The starting design is a 74-residue minibinder that lays its first helix across the strands and loops of its target, a POTRA domain-containing protein from a Verrucomicrobiota bacterium.

Target sequence: MVLFCAFIGDLSAADKIKINVRQSNAAIRRELLQLTPPGTSIEEVHSFLENRLYRDKEYSRIAGWPVRVSGASMIVALGRYYEARTLREAFFPFPTVVDATWRFDKQNKLRDIQVRRLVHGL

Starting binder: DIIKIIILINILKELYPEKYMLQREIELVAEALREGGEGGEENRKRYKKYMKLYQKTEYKIKNTEKQLKKLLNQ

Predicted complex (target, then binder):
């Protein structure tokens, strides 16, 4: 409903919406669907991913763009965090990457968003 | 030895993001190839390119992890 991007009014023109990746996958999915609802065109979603969504600095590419075949999904890394499960990991922590996939129907309209957590170093 | 450990960690910090991106691109191209249709030749070229880069990257990661494990177990 309201794009609170009013908090974006506190952001410079270069600032972007940063999703709290410590939330559950369901909560992240819900928030992303509020920003890009089902029915949003693939071009509008791509514009959102490029211009309005914070993507992890080191994992910043949008997988699946540009795609020559319509209906392609797009994947971005929303962020990462580190967990230490052992003493060795406390010294050399490996990241957990949280990513999201925007999935489209045959008319290139957004159908769903899937959120994943992927641990490096496995 | 501490210097070598730092170097290996920095190498992994560059390689892990590269692996992640390649895996995601491969996942999407493989999906497109299974669905068939438009752009099949270009998608086959993309798949081969990404798989080759992925294999190179994975090899570097495994070697770096092996060296790191060896140093950390001393």
């Amino acid at each position: 409903m309201v794009l609170f991007c009013a908090f974006i009014g506190d952001l410079s023109a270069a600032d972007k919406i940063k999703i709290n990746v410590r939330q559950s996958n369901a909560a992240i999915r819900r928030e992303l669907l509020q920003l890009t609802p089902p029915g949003t065109s693939i071009e509008e979603v791509h514009s959102f991913l490029e211009n309005r969504l914070y993507r992890d600095k080191e994992y910043s590419r949008i997988a699946g763009w540009p795609v020559r075949v319509s209906g392609a999904s797009m994947i971005v890394a929303l962020g990462r965090y580190y967990e230490a499960r052992t003493l060795r990991e406390a010294f050399f922590p490996f990241p957990t990457v949280v990513d999201a996939t925007w999935r489209f129907d045959k008319q290139n309209k957004l159908r769903d968003i899937q959120v994943r957590r992927l641990v490096h170093g496995l | 030895d501490i210097i070598k450990i730092i170097i290996l960690i920095n190498i992994l910090k560059e390689l892990y993001p590269e692996k992640y991106m390649l895996q995601r691109e491969i996942e999407l191209v493989a999906e497109a190839l299974r669905e068939g249709g438009e752009g099949g030749e270009e998608n086959r070229k993309r798949y081969k390119k990404y798989m080759k880069l992925y294999q190179k990257t994975e090899y570097k990661i495994k070697n770096t992890e092996k060296q790191l494990k060896k140093l950390l177990n001393q």

All structures and effects on binding here are a prediction model's presumably reasonable estimates, and none has been measured.

Binder Ile9 and Tyr16 rest on target Phe92 and Phe94, respectively. Binder Tyr20 lies against target Tyr59, Ala77, Val97 and Leu118 and hydrogen-bonds to Asp99. Further along, binder Arg24 and Leu28 touch target Ile75, while binder Glu27 and Glu31 form salt bridges with target Arg116 and Arg103. Each mutant carries two swaps in the binder and is compared with the current lead, initially this design.

Q: What do E27R and E42D do?

A: The mutant is predicted to bind worse. Binder Glu27 pairs with target Arg116, whereas arginine there puts two positive charges together, a likely cost. Binder position 42 has no lasting target contact with either side chain.

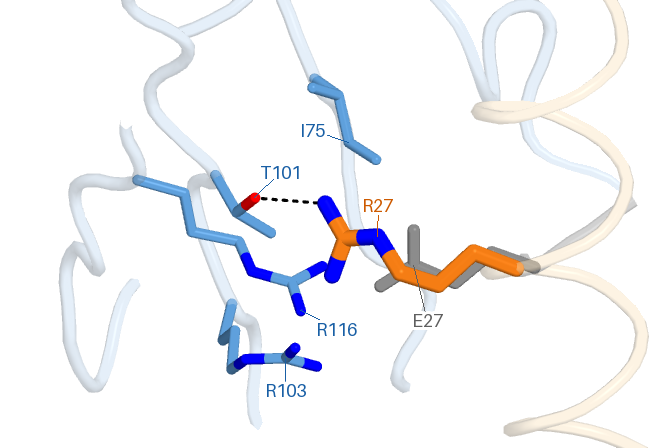
E27R near target Arg103 and Arg116, with the old side chain gray, the new one orange and target residues blue. The close-ups each come from a single predicted structure, whose polar contacts are dashed; the text goes by what most predictions agree on, which may be fewer bonds.

Q: How about Y20P with E27K?

A: The modelled interaction gets much weaker, and the binder cannot be placed reliably. Proline lacks Tyr20's broad ring and hydroxyl and tends to disrupt helices, while lysine reverses the charge facing target Arg116. Either could contribute.

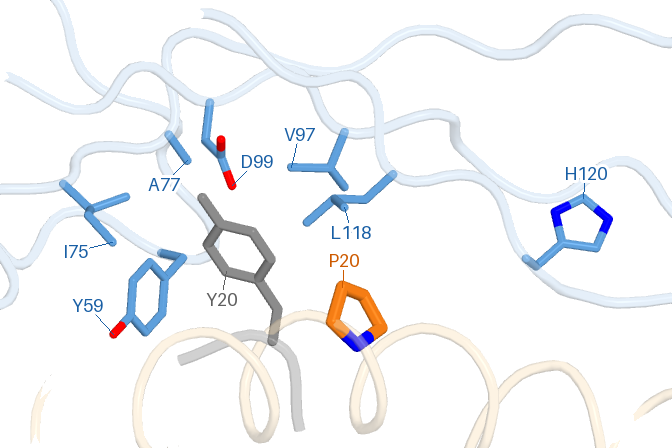
Y20P with target Tyr59, Val97, Asp99 and Leu118.

Q: What follows from E25H and E65D?

A: Predicted binding is worse. Binder Glu25 hydrogen-bonds to the backbone of target Gly64; histidine touches target Ala63 and Val67 but lacks that bond. Binder position 65 loses a faint contact with target Gly121. The binder also shifts, and its Met21 leaves target Arg61.

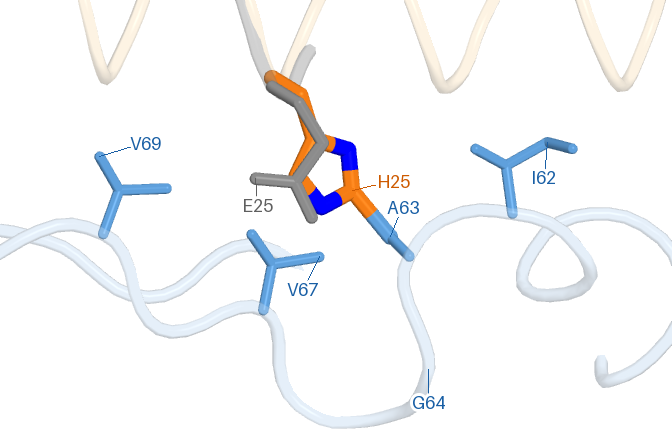
E25H beside target Ala63, Gly64 and Val67.

Q: And R24D together with E25L?

A: This mutant is predicted to bind far worse, with no dependable pose. Binder Arg24's long chain lies on target Ile75. Aspartate would bring a negative charge close to that hydrophobic surface and target Asp99, while leucine cannot supply Glu25's hydrogen bond.

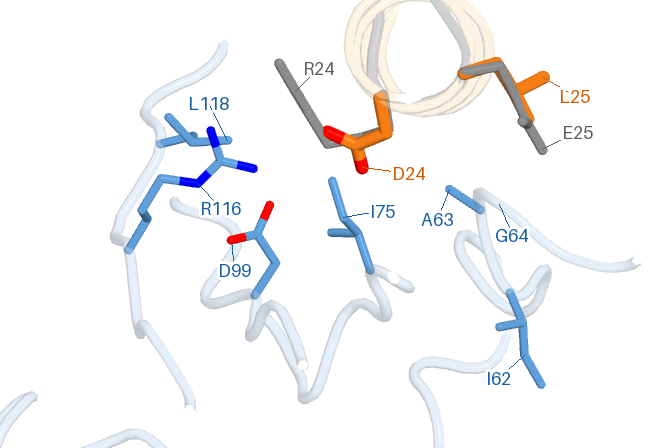
R24D and E25L laid onto the current lead's pose, with target Gly64, Ile75 and Asp99.

Q: What happens with E25S and R34E?

A: The modelled interaction weakens. Short binder Ser25 only grazes target Ile75, giving up the contacts with Ala63 and Gly64. The binder shifts, drawing its Tyr20 away from target Tyr59 and Ala77. Binder position 34 holds no steady contact before or after.

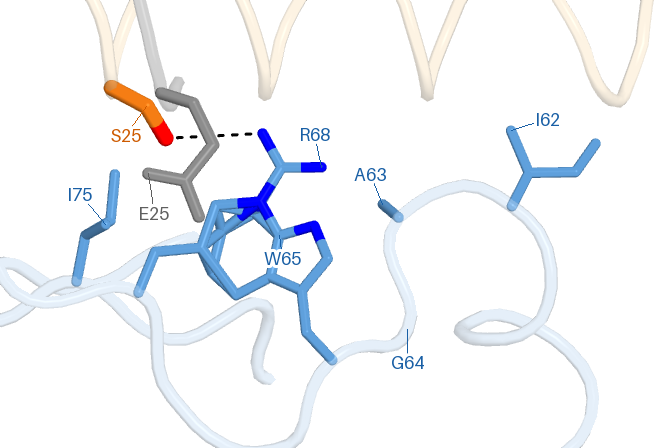
E25S near target Ala63, Gly64 and Ile75.

Q: How do M21W and E25K fare?

A: They are predicted to bind worse. Binder Met21 touches target Arg61, and tryptophan extends that contact to Tyr59 and Ala63. However, binder Lys25 loses the Gly64 bond and sits near the positive target Arg61, which may outweigh the extra packing.

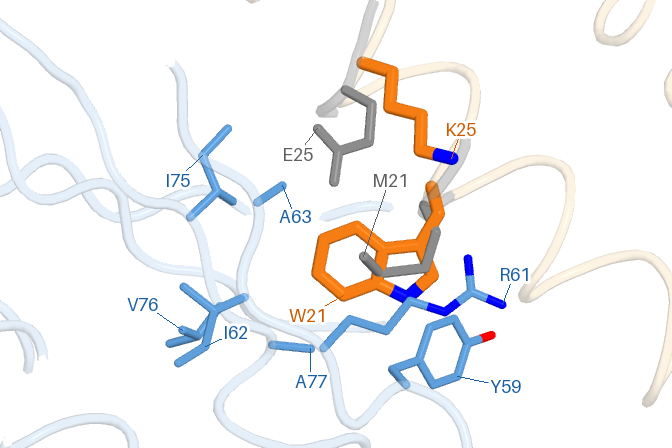
M21W and E25K with target Tyr59, Arg61 and Ala63.

Q: What about R24E with L72I?

A: The modelled interaction gets much weaker, leaving no trustworthy pose. Binder Leu72 has no steady target contact to lose, so suspicion falls on position 24. Glutamate might seem a partner for target Arg116, but it would also sit near target Ile75 and the acidic Asp99.

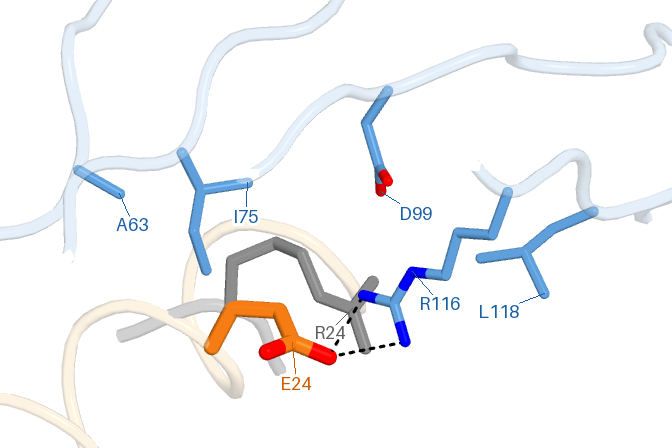
R24E among target Ile75, Asp99 and Arg116.

Q: What comes of P17A and E27S?

A: Predicted binding is far worse, and the binder's placement is uncertain. Alanine offers less surface than binder Pro17, which rests on target Glu58 and Tyr59, and serine cannot form the salt bridge to target Arg116. Their separate costs are unknown.

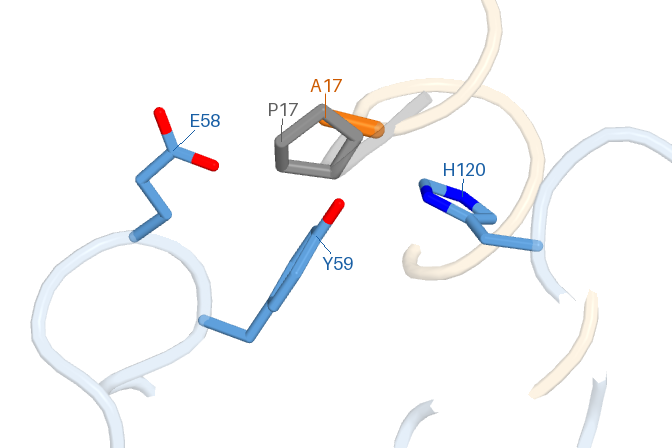
P17A beside target Glu58 and Tyr59.

Q: How does P17V do alongside E42R?

A: The pair is predicted to bind worse. Binder Val17 keeps proline's contact with target Tyr59 but loses Glu58. Binder position 42, previously out of contact, now brings a positive charge near target Arg68, so repulsion may play a part.

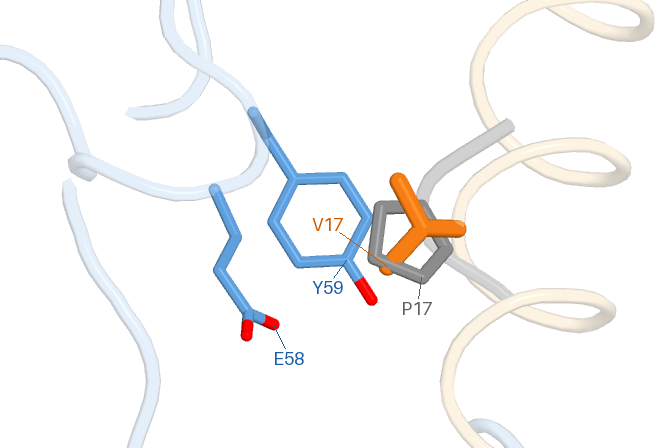
P17V with target Glu58 and Tyr59.

Q: What is the effect of R24W plus E25L?

A: The modelled interaction becomes far weaker, and no convincing pose emerges. Tryptophan could be too bulky and rigid to replace binder Arg24 against target Ile75. Leucine again removes the side chain that bonds to target Gly64.

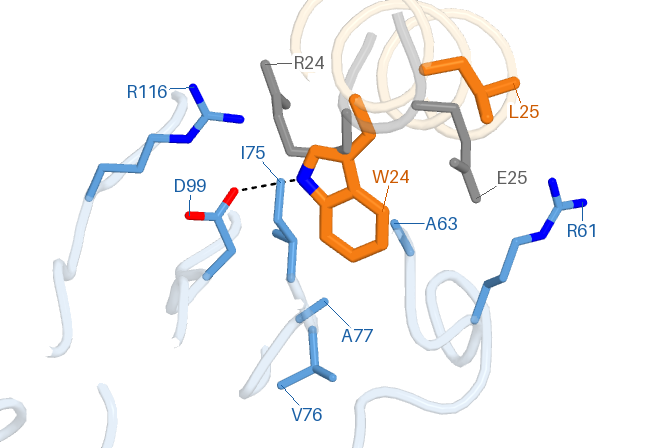
R24W and E25L near target Ala63, Ile75 and Arg116.

Q: What if E25L is paired with L72R?

A: This mutant is predicted to bind worse. Binder Leu25 touches target Ala63 without the Gly64 bond, the binder shifts, and its position 72 stays out of contact. Since E25L still permits a pose here, the position 24 swaps probably drive much of the larger losses in the earlier E25L mutants.

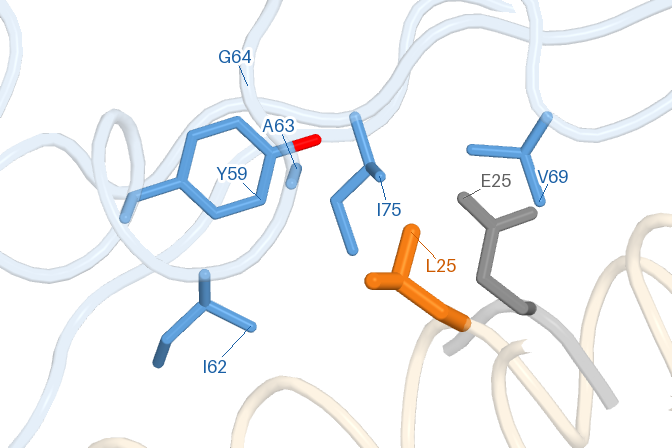
E25L next to target Ala63 and Gly64.

Q: Where do Y20F and E25I lead?

A: Predicted binding is about the same, so the current lead stays. Binder Phe20 loses the bond to target Asp99 but keeps Leu118 and meets Arg116, including through a backbone hydrogen bond. Binder Ile25 only brushes the target. In the shifted pose binder Glu27 loses its salt bridge, while binder Ile9 and Lys13 gain target Phe94, perhaps compensating.

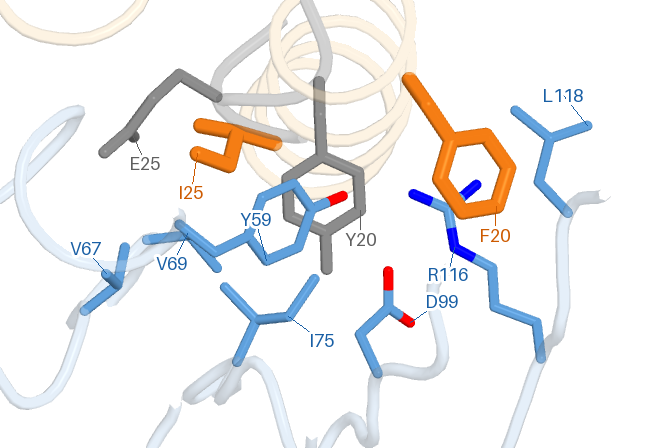
Y20F and E25I with target Ile75, Asp99, Arg116 and Leu118.

Q: What do K13H and R24V bring?

A: The modelled interaction gets stronger, and both swaps enter the current lead. Binder Val24 keeps the contact with target Ile75 without arginine's positive charge beside target Arg116. That is the likelier explanation, though it is not isolated: binder position 13 merely trades a faint contact with target Glu58 for faint ones with Tyr82 and Pro93. Binder Glu31 also gains a hydrogen bond to target Ser73.

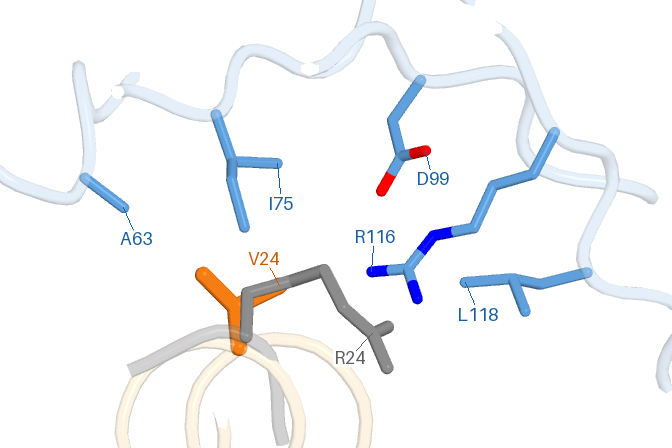
R24V with target Ile75, Asp99 and Arg116.

Q: How do L28Y and E31V turn out?

A: The mutant is predicted to bind much worse. Binder Leu28 fits against target Ala63, Ser73 and Ile75; tyrosine exchanges that packing for a hydrogen bond to the Ile75 backbone. Binder Val31 loses glutamate's bonds to target Ser73 and its contact with Ala72. Both losses plausibly matter.

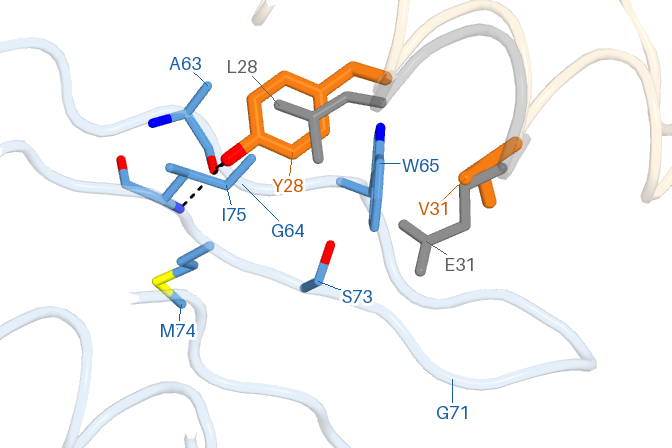
L28Y and E31V near target Ala63, Ser73 and Ile75.

Q: What happens with E35L and E65K?

A: Predicted binding is better, and this mutant becomes the current lead. Binder position 35 gives up a salt bridge with target Lys106 to settle on Val69, Gly71 and Ala72. Covering this nonpolar loop may be worth more than an exposed ion pair. Binder position 65 touches target Leu122 either way. Elsewhere, binder Ile9 and His13 gain target Phe94, and His13 bonds to the target Pro93 backbone, so the gain may be spread along the helix.

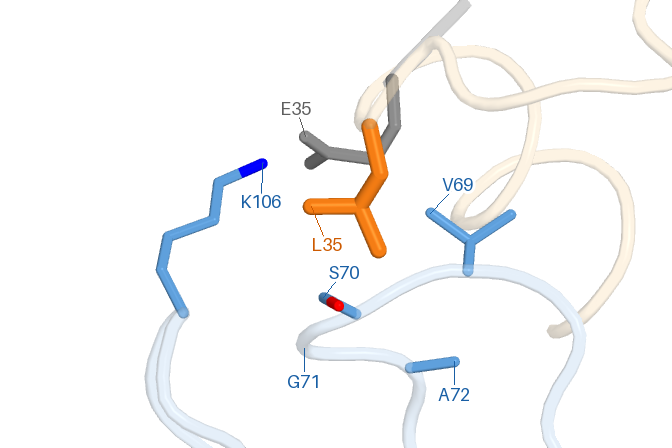
E35L with target Val69, Gly71, Ala72 and Lys106.

Q: And I9E with L28D?

A: The modelled interaction weakens sharply, with no reliable pose. Binder Ile9 covers target Phe92 and Phe94, and binder Leu28 covers target Ala63, Gly64 and Ile75. Acids at these sites would probably shed water without finding a charged partner.

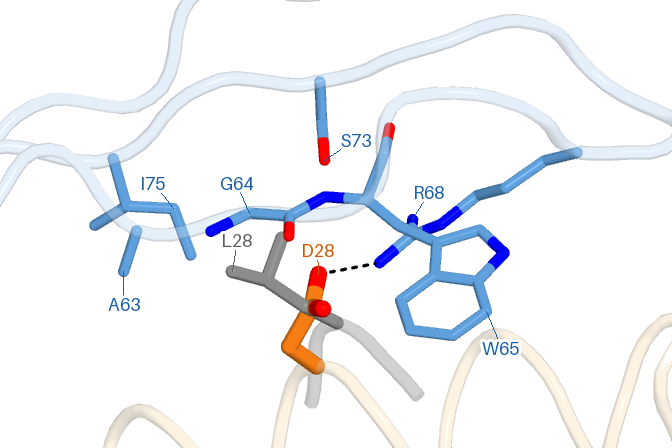
L28D beside target Ala63, Gly64 and Ile75.

Q: What results from Y20I and L28V?

A: This pair is predicted to bind worse. Binder Ile20 keeps target Val97 and Leu118 and adds His120, but loses Tyr59 and the Asp99 bond. Binder Val28 retains leucine's partners. Since phenylalanine was tolerated at position 20 in another pairing, the missing ring may matter more than the missing hydroxyl.

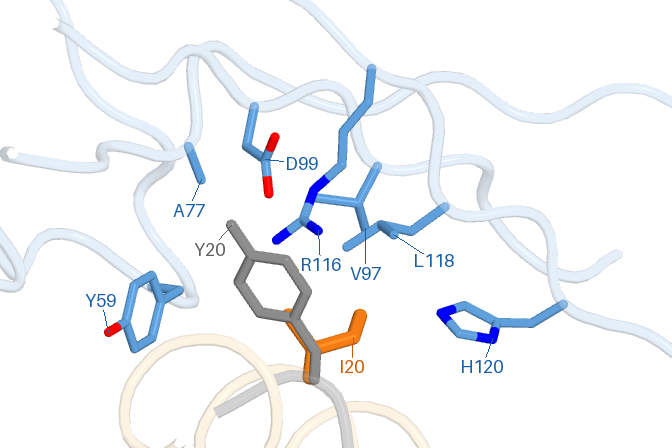
Y20I among target Tyr59, Val97, Asp99, Leu118 and His120.

Q: How about Y16L together with P17T?

A: The modelled interaction is essentially unchanged, and neither swap is kept. Binder Leu16 holds target Phe94 and His120, adding Pro95 but losing the bond to the Gly121 backbone. Binder Thr17 leaves target Tyr59. New hydrogen bonds from binder Lys65 and Lys69 to the backbone of target Gly121 and Leu122 may offset these losses.

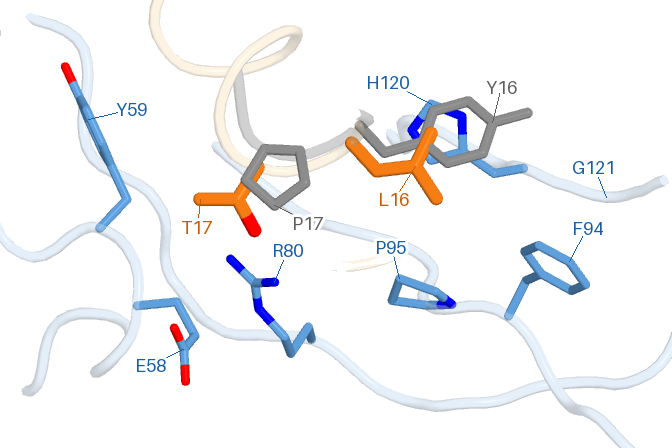
Y16L and P17T with target Tyr59, Phe94, Pro95 and His120.

Q: What do V24R and L35N do?

A: The mutant is predicted to bind far worse. Binder Arg24 still touches target Ile75 but again brings positive charge beside Arg116. Binder Asn35 loses leucine's hold on the target's Val69 to Ala72 loop. This supports the value of Val24 and Leu35 together, without separating them.

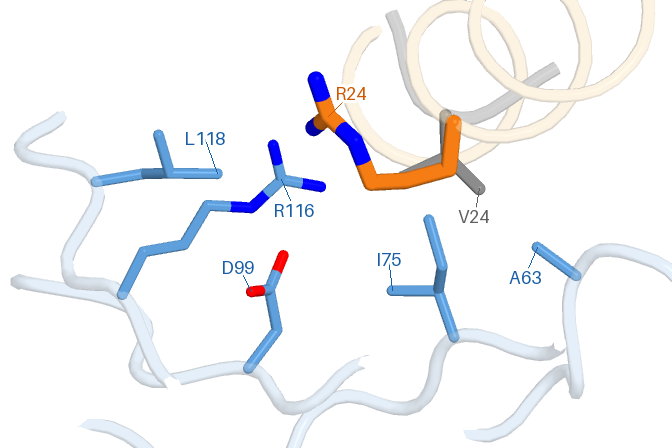
V24R near target Ile75 and Arg116.

The best design overall carries K13H, R24V, E35L and E65K. It is predicted to bind far better than the start, with a confidently modelled interface.

Final binder: DIIKIIILINILHELYPEKYMLQVEIELVAEALRLGGEGGEENRKRYKKYMKLYQKTEYKIKNTKKQLKKLLNQ

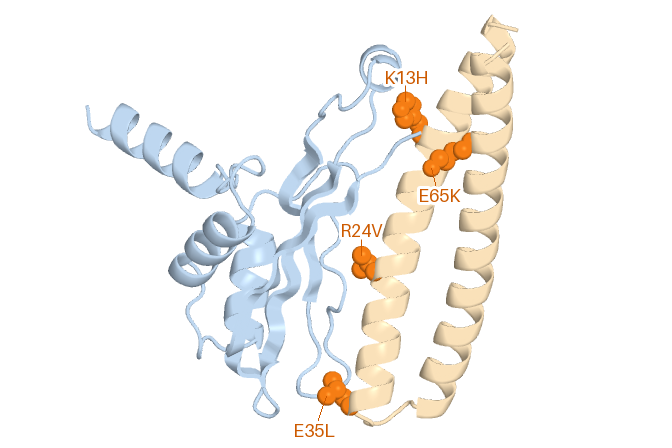
The final complex, with the target pale blue, the binder pale orange and side chains that differ from the start as orange spheres.

For this target, the predictions favor a helix with a long hydrophobic face. At one end, binder Ile5, Ile9, Leu12, His13 and Tyr16 cover target Phe92 and Phe94, with leucine apparently tolerated at 16. In the middle, they favor an aromatic ring at binder position 20 near target Leu118, a compact nonpolar residue such as valine at 24, and leucine at 28, the latter two against target Ile75. At the other end, binder Leu35 covers target Val69, Gly71 and Ala72. The binder's second helix adds peripheral contacts with target Arg88 and Leu122.

Along the edges, the predictions favor glutamates at binder positions 25, 27 and 31, which in the final design meet target Arg61, Arg116 and Arg103, respectively. Glu31 also bonds to target Ser73. The first two salt bridges are not indispensable, since the Y20F and E25I mutant holds level without them.

They disfavor positive charges facing the target's arginines, acids at binder positions 9, 24 and 28, large rings at 24 and 28, and proline at 20. Because every swap comes with a partner, these preferences are inferences from pairs.